User: What is the target, and where does the binder sit?

Advisor: It is a LysR-family transcriptional regulator from Vibrionaceae, possibly just one domain. The site spans helical surfaces and an adjoining, positively charged loop.

User: Here are the sequences, each numbered consecutively rather than by an antibody scheme.

Target: MDKFDCLNVFIRTAQLGSFTATANALNLTQSAVSKKIAWLEQQVGFALFHRNSRKIALTPQGDEYAKHCEQVLTDMHTIETRLRGDRLTCEVSCDCLCPV

Starting nanobody: QVQLVESGGGLVQAGDSLRLSCAASGRTSSLSAMAWFRQAPGKEREFVAAINWRSGSTYYADSVRGRFTISKDNAKNTVNLRMNSLKSEDTAIYYCAAKDESYYNYYFSDDMYDYWGQGTQVTVSS

Co-folded model of the target and the binder:
């Protein structure tokens, strides 16, 4: 199990409110989504979703964790995109026109 | 890879009893639970009852508790719904559903179920 993969699955499930919708969006089975989230709960040491409820429901800790982790993943994506764009911008800018 | 076939639907009068059956075939060894859902015309599909395949634990919607009984027959891979004291509000298409093994137990949520039957009509006249 990869923690970032499982975080991504958890956050998508928190956003969609559905294990099946997440499975469809990520081309996984509902069972695989469930296993990845259960594994993540074991790694962090607290429940993210209630195990025994009528409907899917985040725990208070799961709700807080989803919000923080969503921001963390967004920030990582943002900096990676910016640095990739900066490298492309540098390659296009003055390097070809200004040998010195 | 799992097929579900419902049977036992029909037209009955209020106060009558009816028994639905659902036969599972195909790759059934991974199933962890089976359930009944129902959908009346113009309404959303709603949970009726579920049974955990391994433990035999049963779960019921509030509207049917005490009137309906879900049971399983391991030898035939079937789940039965005995419906007593039927009311006109029980009129619906009843769907059998089954789910693979899962860590989470949201038996009331239809999105937790992987396999669905075609449905059987139950009509309760007054």
């Amino acid at each position: 199990m990869d923690k970032f993969d499982c975080l991504n699955v958890f956050i998508r499930t928190a956003q969609l409110g559905s294990f099946t919708a997440t499975a469809n969006a990520l081309n996984l089975t509902q069972s695989a989504v469930s296993k990845k989230i259960a594994w993540l709960e074991q790694q962090v040491g607290f429940a993210l979703f209630h195990r025994n409820s009528r409907k899917i429901a985040l725990t208070p800790q799961g709700d807080e964790y989803a919000k923080h982790c969503e921001q963390v993943l967004t920030d990582m994506h943002t900096i990676e995109t910016r640095l990739r764009g900066d490298r492309l911008t540098c390659e296009v800018s003055c390097d070809c026109l200004c040998p010195v | 890879q799992v097929q579900l076939v419902e049977s036992g639907g029909g037209l009955v009068q209020a106060g009558d009893s009816l028994r639905l059956s659902c036969a599972a075939s195909g790759r059934t060894s991974s199933l962890s639970a089976m359930a009944w859902f129902r959908q009346a015309p113009g309404k959303e599909r709603e949970f009726v009852a579920a049974i955990n395949w391994r433990s035999g634990s049963t779960y019921y919607a509030d509207s049917v508790r005490g009137r309906f009984t879900i049971s399983k027959d391991n030898a035939k891979n079937t789940v039965n719904l005995r419906m007593n004291s039927l009311k006109s509000e029980d009129t619906a298409i009843y769907y059998c559903a089954a789910k693979d093994e899962s860590y989470y137990n949201y038996y009331f949520s239809d999105d937790m179920y992987d396999y669905w039957g075609q449905g059987t009509q139950v009509t309760v006249s007054s």

Advisor: All structures and outcomes here are computed predictions, unverified by measurement. The nanobody mainly uses its CDR3 loop, which lies against target Phe19, the helix from Gln30 to Glu41, and the loop from Phe49 to Ala57. The starting design is the current lead until a mutant outranks it.

User: Binder Tyr104 packs against target Phe19, Ser34, Ile37, Glu41, Phe49 and Arg51, hydrogen bonding to Glu41. Binder Asp114, also in CDR3, grazes Gln30. Are Y104G and D114W expected to increase affinity?

Advisor: No; a decrease is expected, and the mutant has no reliable pose. Glycine probably leaves the tyrosine's pocket empty, though the tryptophan may contribute. The starting design stays.

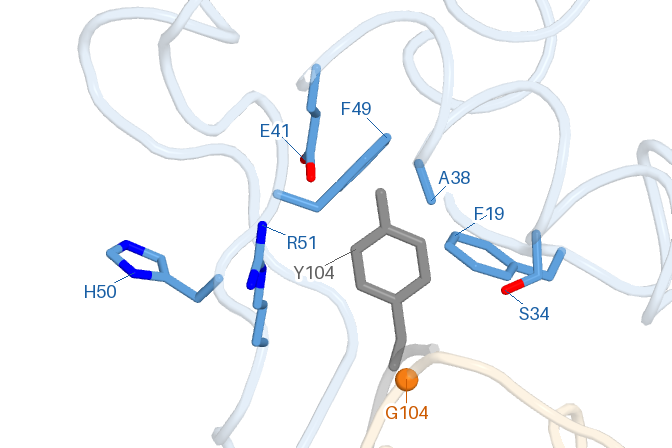
Close-up of Y104G near target Phe19, Glu41 and Phe49, with the old side chain gray, the new one orange and target residues blue. Dashes in these pictures mark polar contacts in a single prediction; the discussion ignores those that don't recur across predictions.

User: Binder Tyr106 rests on target Phe19, His50, Ser53, Lys55 and Ile56, hydrogen bonding to the His50 backbone. Ser109, further along CDR3, brushes target Arg54 through Ile56. Tighter or looser binding after Y106L and S109N?

Advisor: Much looser, by prediction, with no dependable placement, so neither is kept. Leucine is hydrophobic but may be a poor substitute for a flat ring against Phe19.

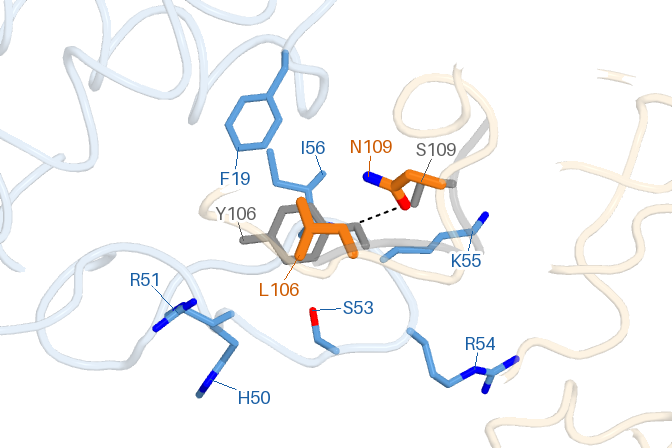
Y106L and S109N beside target Phe19, His50 and Ile56.

User: Binder Asn105 pairs backbones with target Arg51 and hydrogen bonds to target Asn52. Does N105R, with Y106T and S109T at the positions just described, help or hurt?

Advisor: It hurts badly in the model, which finds no convincing pose. Losing the ring and adding positive charge beside a positive loop are both plausible causes. The current lead stands.

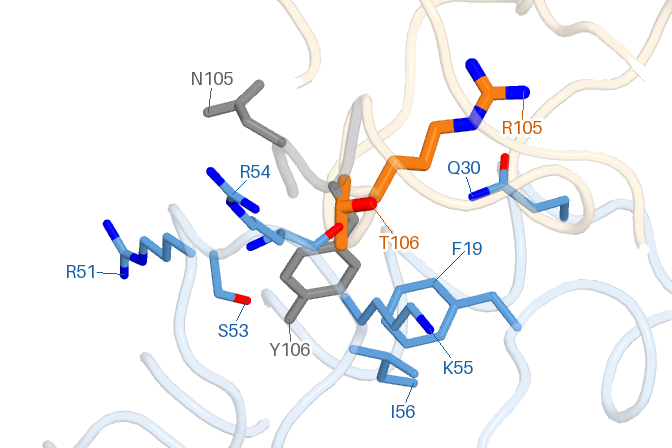
Y106T and N105R near target Phe19, Arg51 and Ser53.

User: Binder Leu31, in CDR1, has no consistent target contact, while Ser102, in CDR3, hydrogen bonds to target Ser34. Are L31R and S102G expected to increase affinity?

Advisor: Yes, an increase is expected, and this becomes the current lead. Neither new residue holds a contact. Elsewhere, binder Tyr107 gains backbone pairing with target Ser53 and Arg54, while Tyr104 loses Ile37 and binder Met112 leaves Phe19. CDR3 may be settling differently, but which replacement is responsible is unclear.

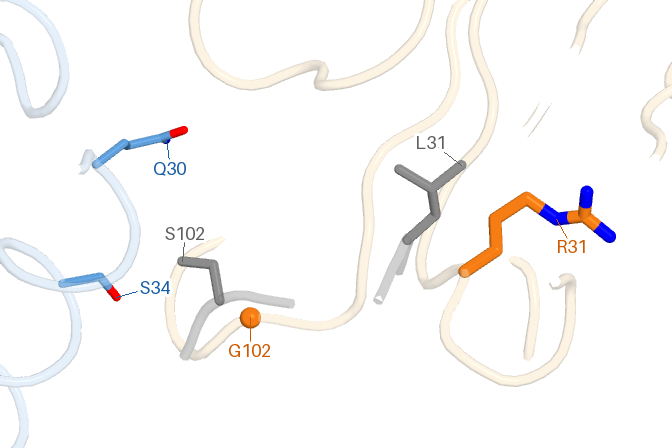
S102G and L31R with target Gln30 and Ser34.

User: Binder Gly102 has no lasting contact, and Ser109 skims target Arg54 and Lys55. Binder Asp111 hydrogen bonds to Ser18, packs against Thr20 and bonds to it through the backbone. Tighter or looser after G102S, S109D and D111G?

Advisor: Tighter, as modelled, so all three enter the current lead. The restored Ser102 makes no stable contact, Asp109 only brushes Arg54, and Gly111 keeps the backbone bond to Thr20. Binder Tyr103 gains a backbone hydrogen bond to Arg51, and Met112 settles against Gln30. Moving negative charge toward the positive loop may help, though no salt bridge appears.

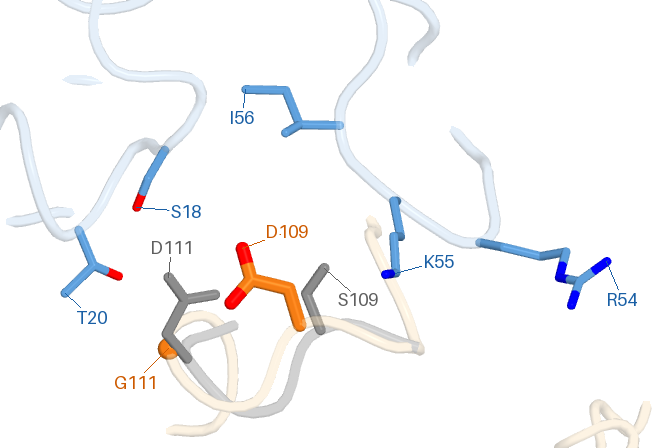
D111G and S109D near target Ser18, Thr20 and Arg54.

User: Binder Tyr104 now hydrogen bonds to the target's Ala38 backbone as well as Glu41. Tyr107 pairs with Ser53 and Arg54, and Met112 touches Gln30. Do Y104K, Y107H and M112L help or hurt?

Advisor: They are predicted to hurt greatly, leave no trustworthy pose and are dropped. Lysine might pair with Glu41 but cannot reproduce a ring's packing; the other replacements may share the blame.

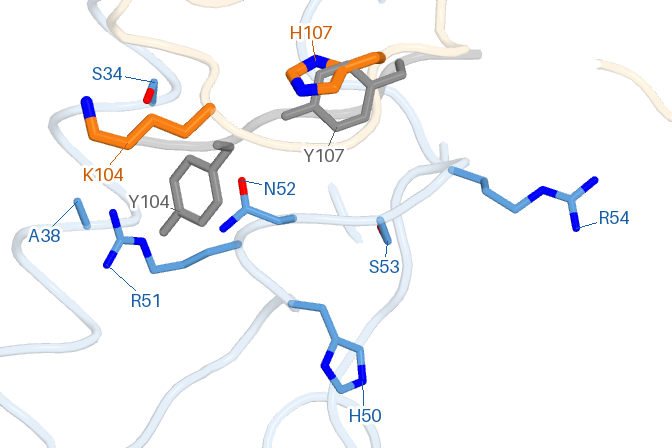
Y104K and Y107H near target Ala38, Ser53 and Arg54.

User: Binder Tyr106 contacts target Phe19, His50, Lys55 and Ile56. Binder Phe108 pairs backbones with Arg54 and leans on Arg54 and Lys55. Are Y106G and F108R expected to increase affinity?

Advisor: No; a large decrease is expected, with no clear pose, so the current lead holds. Glycine removes the ring, and arginine would likely be repelled by its positive neighbors.

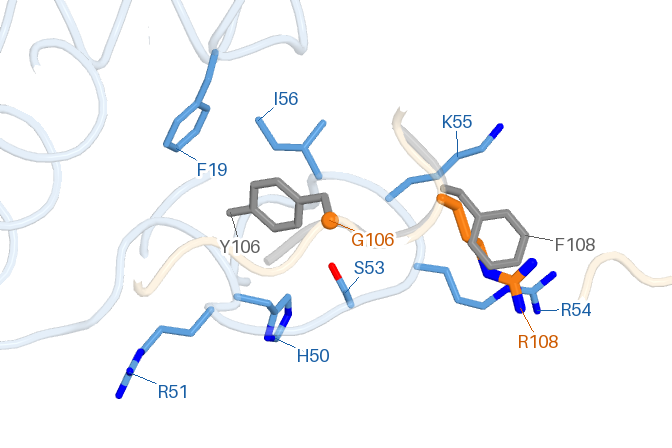
Y106G and F108R beside target Phe19, Arg54 and Lys55.

User: Binder Tyr104 and Tyr106 both pack on target Phe19 and make hydrogen bonds. Tighter or looser after Y104W and Y106F?

Advisor: Far looser in the prediction, without a reliable pose, and the pair is discarded. Both remain aromatic, but both lose their hydroxyls, and tryptophan may be too bulky for the pocket.

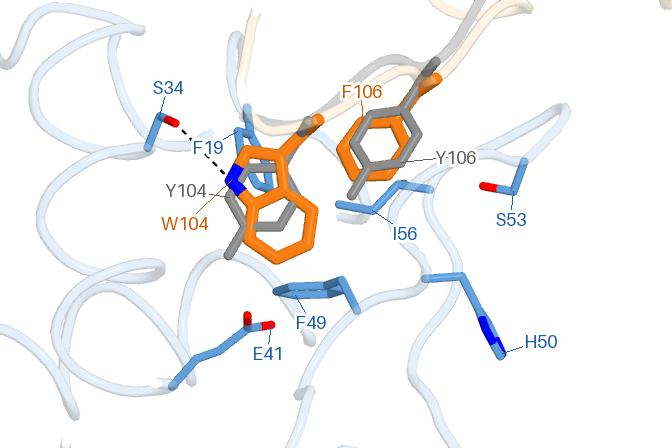
Y104W and Y106F near target Phe19, Glu41 and His50.

User: Binder Tyr104 sits against the target helix. Asn105 now pairs with Arg51 and Ser53 and bonds to target Asn52, while Tyr107 pairs with Ser53 and Arg54. Do Y104I, N105L and Y107S help or hurt?

Advisor: They hurt severely in the model, which cannot place the mutant with confidence. Isoleucine and leucine side chains cannot hydrogen bond, which may cost the links to Glu41 and Asn52. The current lead is unchanged.

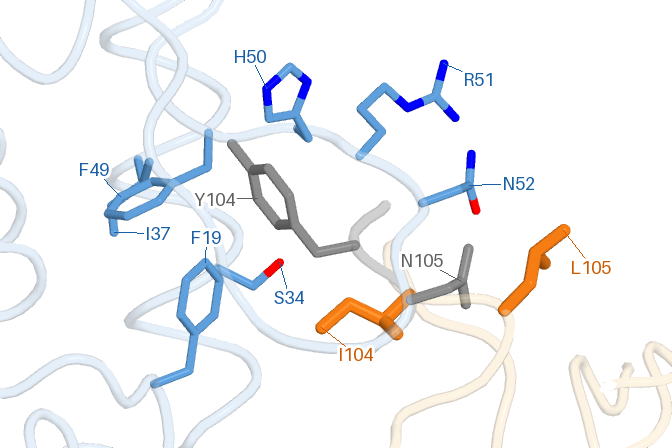
Y104I and N105L near target Phe19, Phe49 and Asn52.

User: Binder Tyr103 packs on target Ala38 and Arg51, with a backbone bond to the latter. Asn105 and Phe108 pair with the target loop. Are Y103K, N105G and F108Y expected to increase affinity?

Advisor: No; a steep decrease is expected, and no firm pose emerges. Lysine could repel Arg51, and glycine could loosen the paired backbone. None carries forward.

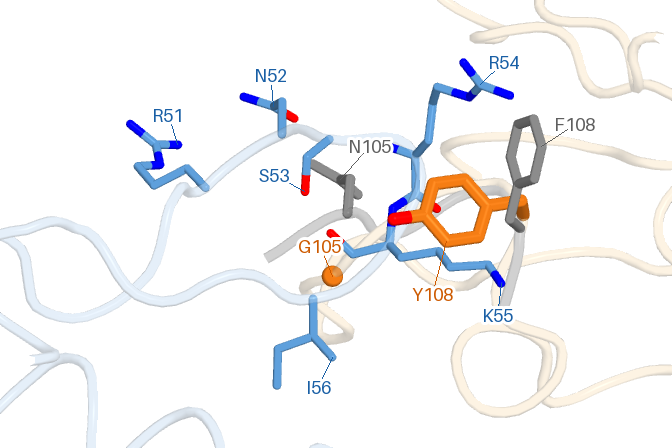
F108Y and N105G beside target Arg51, Asn52 and Arg54.

User: Binder Tyr104, Asn105 and Tyr106 hydrogen bond to target Glu41, Asn52 and His50, respectively. Tighter or looser after Y104M, N105H and Y106W?

Advisor: Much looser, as computed, with the pose unresolved. Reshaping three adjacent side chains probably spoils the fit, though no single culprit can be named. The current lead remains.

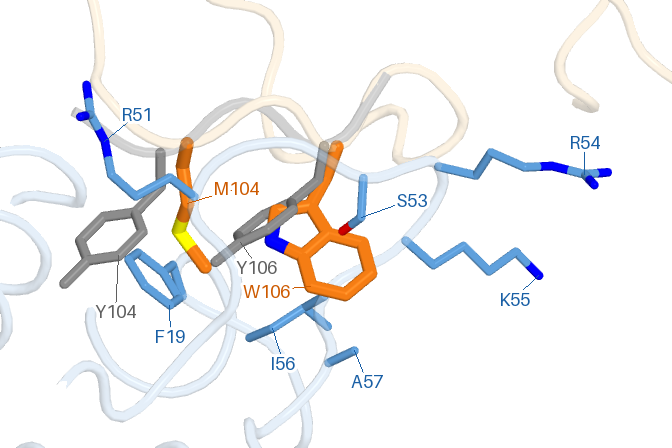
Y106W and Y104M near target Phe19, Arg51 and Ile56.

User: Binder Tyr103 lies against target Ala38 and Arg51, and Tyr106 against Phe19, Lys55 and Ile56. Do Y103W and Y106R help or hurt?

Advisor: The prediction is that they hurt greatly, leaving no credible pose, so both are set aside. Arginine brings charge to a partly hydrophobic patch beside Lys55, and tryptophan may crowd Ala38.

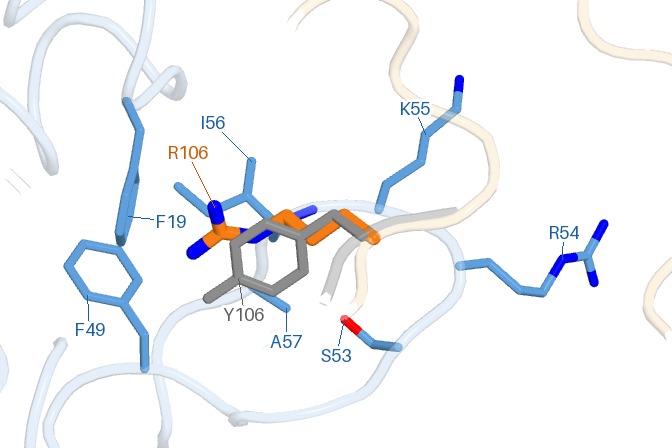
Y106R near target Phe19, Lys55 and Ile56.

User: Take the same binder tyrosines, Tyr103 on target Ala38 and Arg51 and Tyr106 on Phe19 and the loop. Are Y103E and Y106F expected to increase affinity?

Advisor: Yes, an increase is expected, making this the current lead. Glu103 keeps the packing and forms a salt bridge with Arg51. Phe106 keeps its packing but loses the His50 bond. Binder Tyr107 and the binder's own Asn52 gain hydrogen bonds to target Asn52. Charge pairing plausibly drives the gain. Since Phe106 is tolerated here, Y104W looks the likelier problem in the earlier pairing.

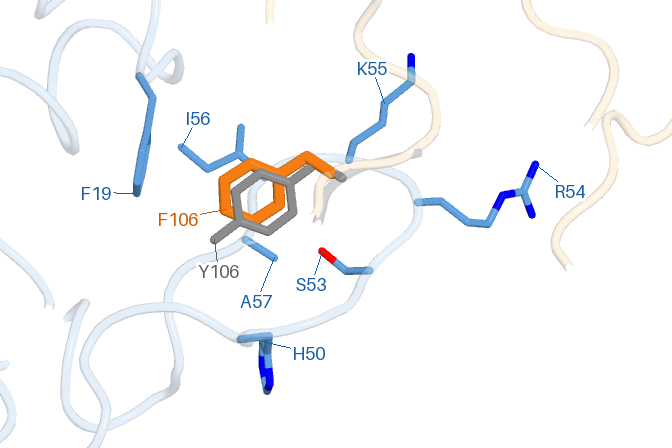
Y106F near target Phe19, His50 and Ile56.

User: Binder Phe106 packs on target Phe19, Lys55 and Ile56, while Phe108 pairs with Arg54 and touches Lys55. Tighter or looser after F106Y and F108A?

Advisor: Tighter, by prediction, and both join the current lead. Tyr106 regains the His50 bond. Ala108 loses Lys55 but keeps its packing and backbone pairing with Arg54. Binder Phe47, in the framework, now meets Arg54, and Tyr59, in CDR2, meets Ser53 and Arg54. Some packing by Glu103 and Tyr107 goes, as does the bond between the two Asn52 residues. Alanine may let the nanobody's body approach, though the restored hydroxyl could matter too.

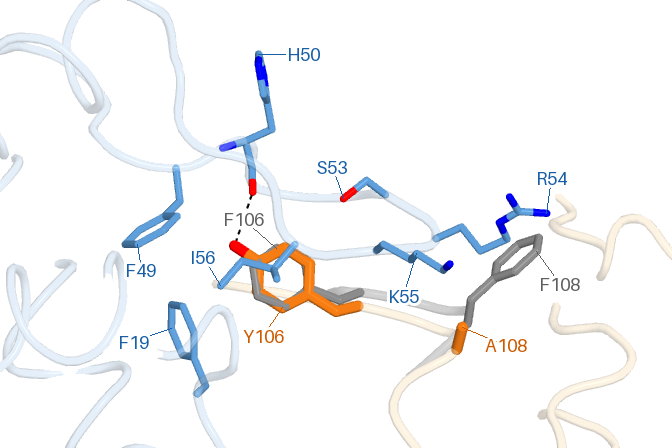
F106Y and F108A beside target Phe19, His50 and Arg54.

User: Binder Glu103 has its salt bridge with target Arg51, and Asp109 now grazes Ser18 and Thr20. Do E103K and D109N help or hurt?

Advisor: They hurt badly in the model, and the pose becomes uncertain. Lysine likely turns attraction to Arg51 into repulsion, while asparagine removes another negative charge. The current lead keeps both acids.

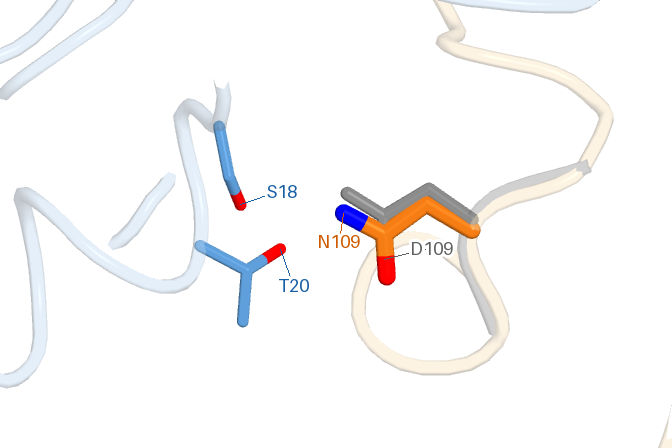
D109N near target Ser18 and Thr20.

User: Binder Asn105 pairs with target Arg51 and Ser53 and bonds to Asn52; Asp109 lightly touches Ser18 and Thr20. Are N105Y and D109Q expected to increase affinity?

Advisor: No; a large decrease is expected, with no dependable pose, and neither is kept. Tyrosine may crowd the backbone pairing, though the lost charge could also contribute.

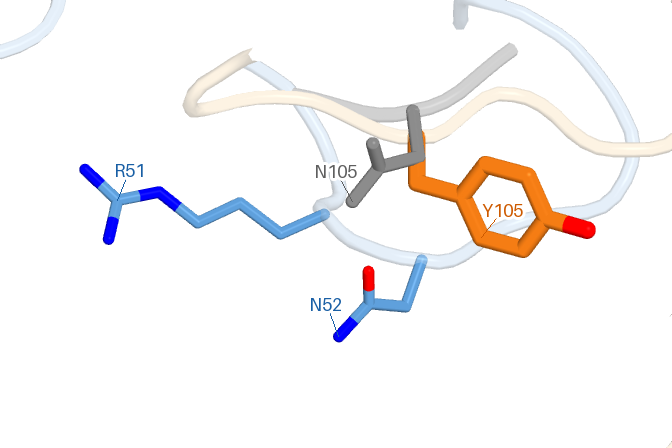
N105Y beside target Arg51 and Asn52.

User: Which design is best overall?

Advisor: The current lead, carrying L31R, Y103E, F108A, S109D and D111G. It is predicted to be far better than the start, with moderate confidence in its interface.

Final nanobody: QVQLVESGGGLVQAGDSLRLSCAASGRTSSRSAMAWFRQAPGKEREFVAAINWRSGSTYYADSVRGRFTISKDNAKNTVNLRMNSLKSEDTAIYYCAAKDESEYNYYADDGMYDYWGQGTQVTVSS

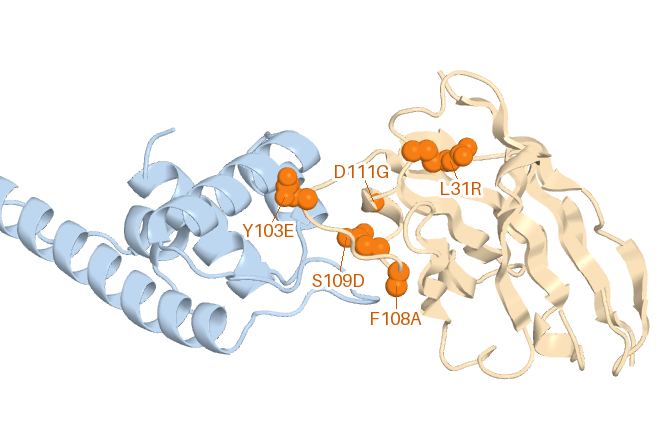
The final complex, with the target pale blue, the binder pale orange and changed side chains as orange spheres.

User: What does this target want from a binder?

Advisor: The predictions favor tyrosine at binder position 104, packing among target Phe19, Phe49 and the helix while bonding to Glu41. They favor a similar ring at 106 against Phe19 and Ile56, where phenylalanine is tolerated and tyrosine adds the His50 bond. Binder Asn105, Tyr107 and residue 108 pair backbones with the target loop, and alanine suffices at 108. Acids suit that positive loop, with binder Glu103 meeting Arg51 and framework Asp62 meeting Arg54.

The predictions argue against replacing Tyr104 or Asn105, putting small, aliphatic or oversized side chains at 106, and adding positive charge from 103 to 108. Every mutant combines replacements, so these individual preferences remain inferences.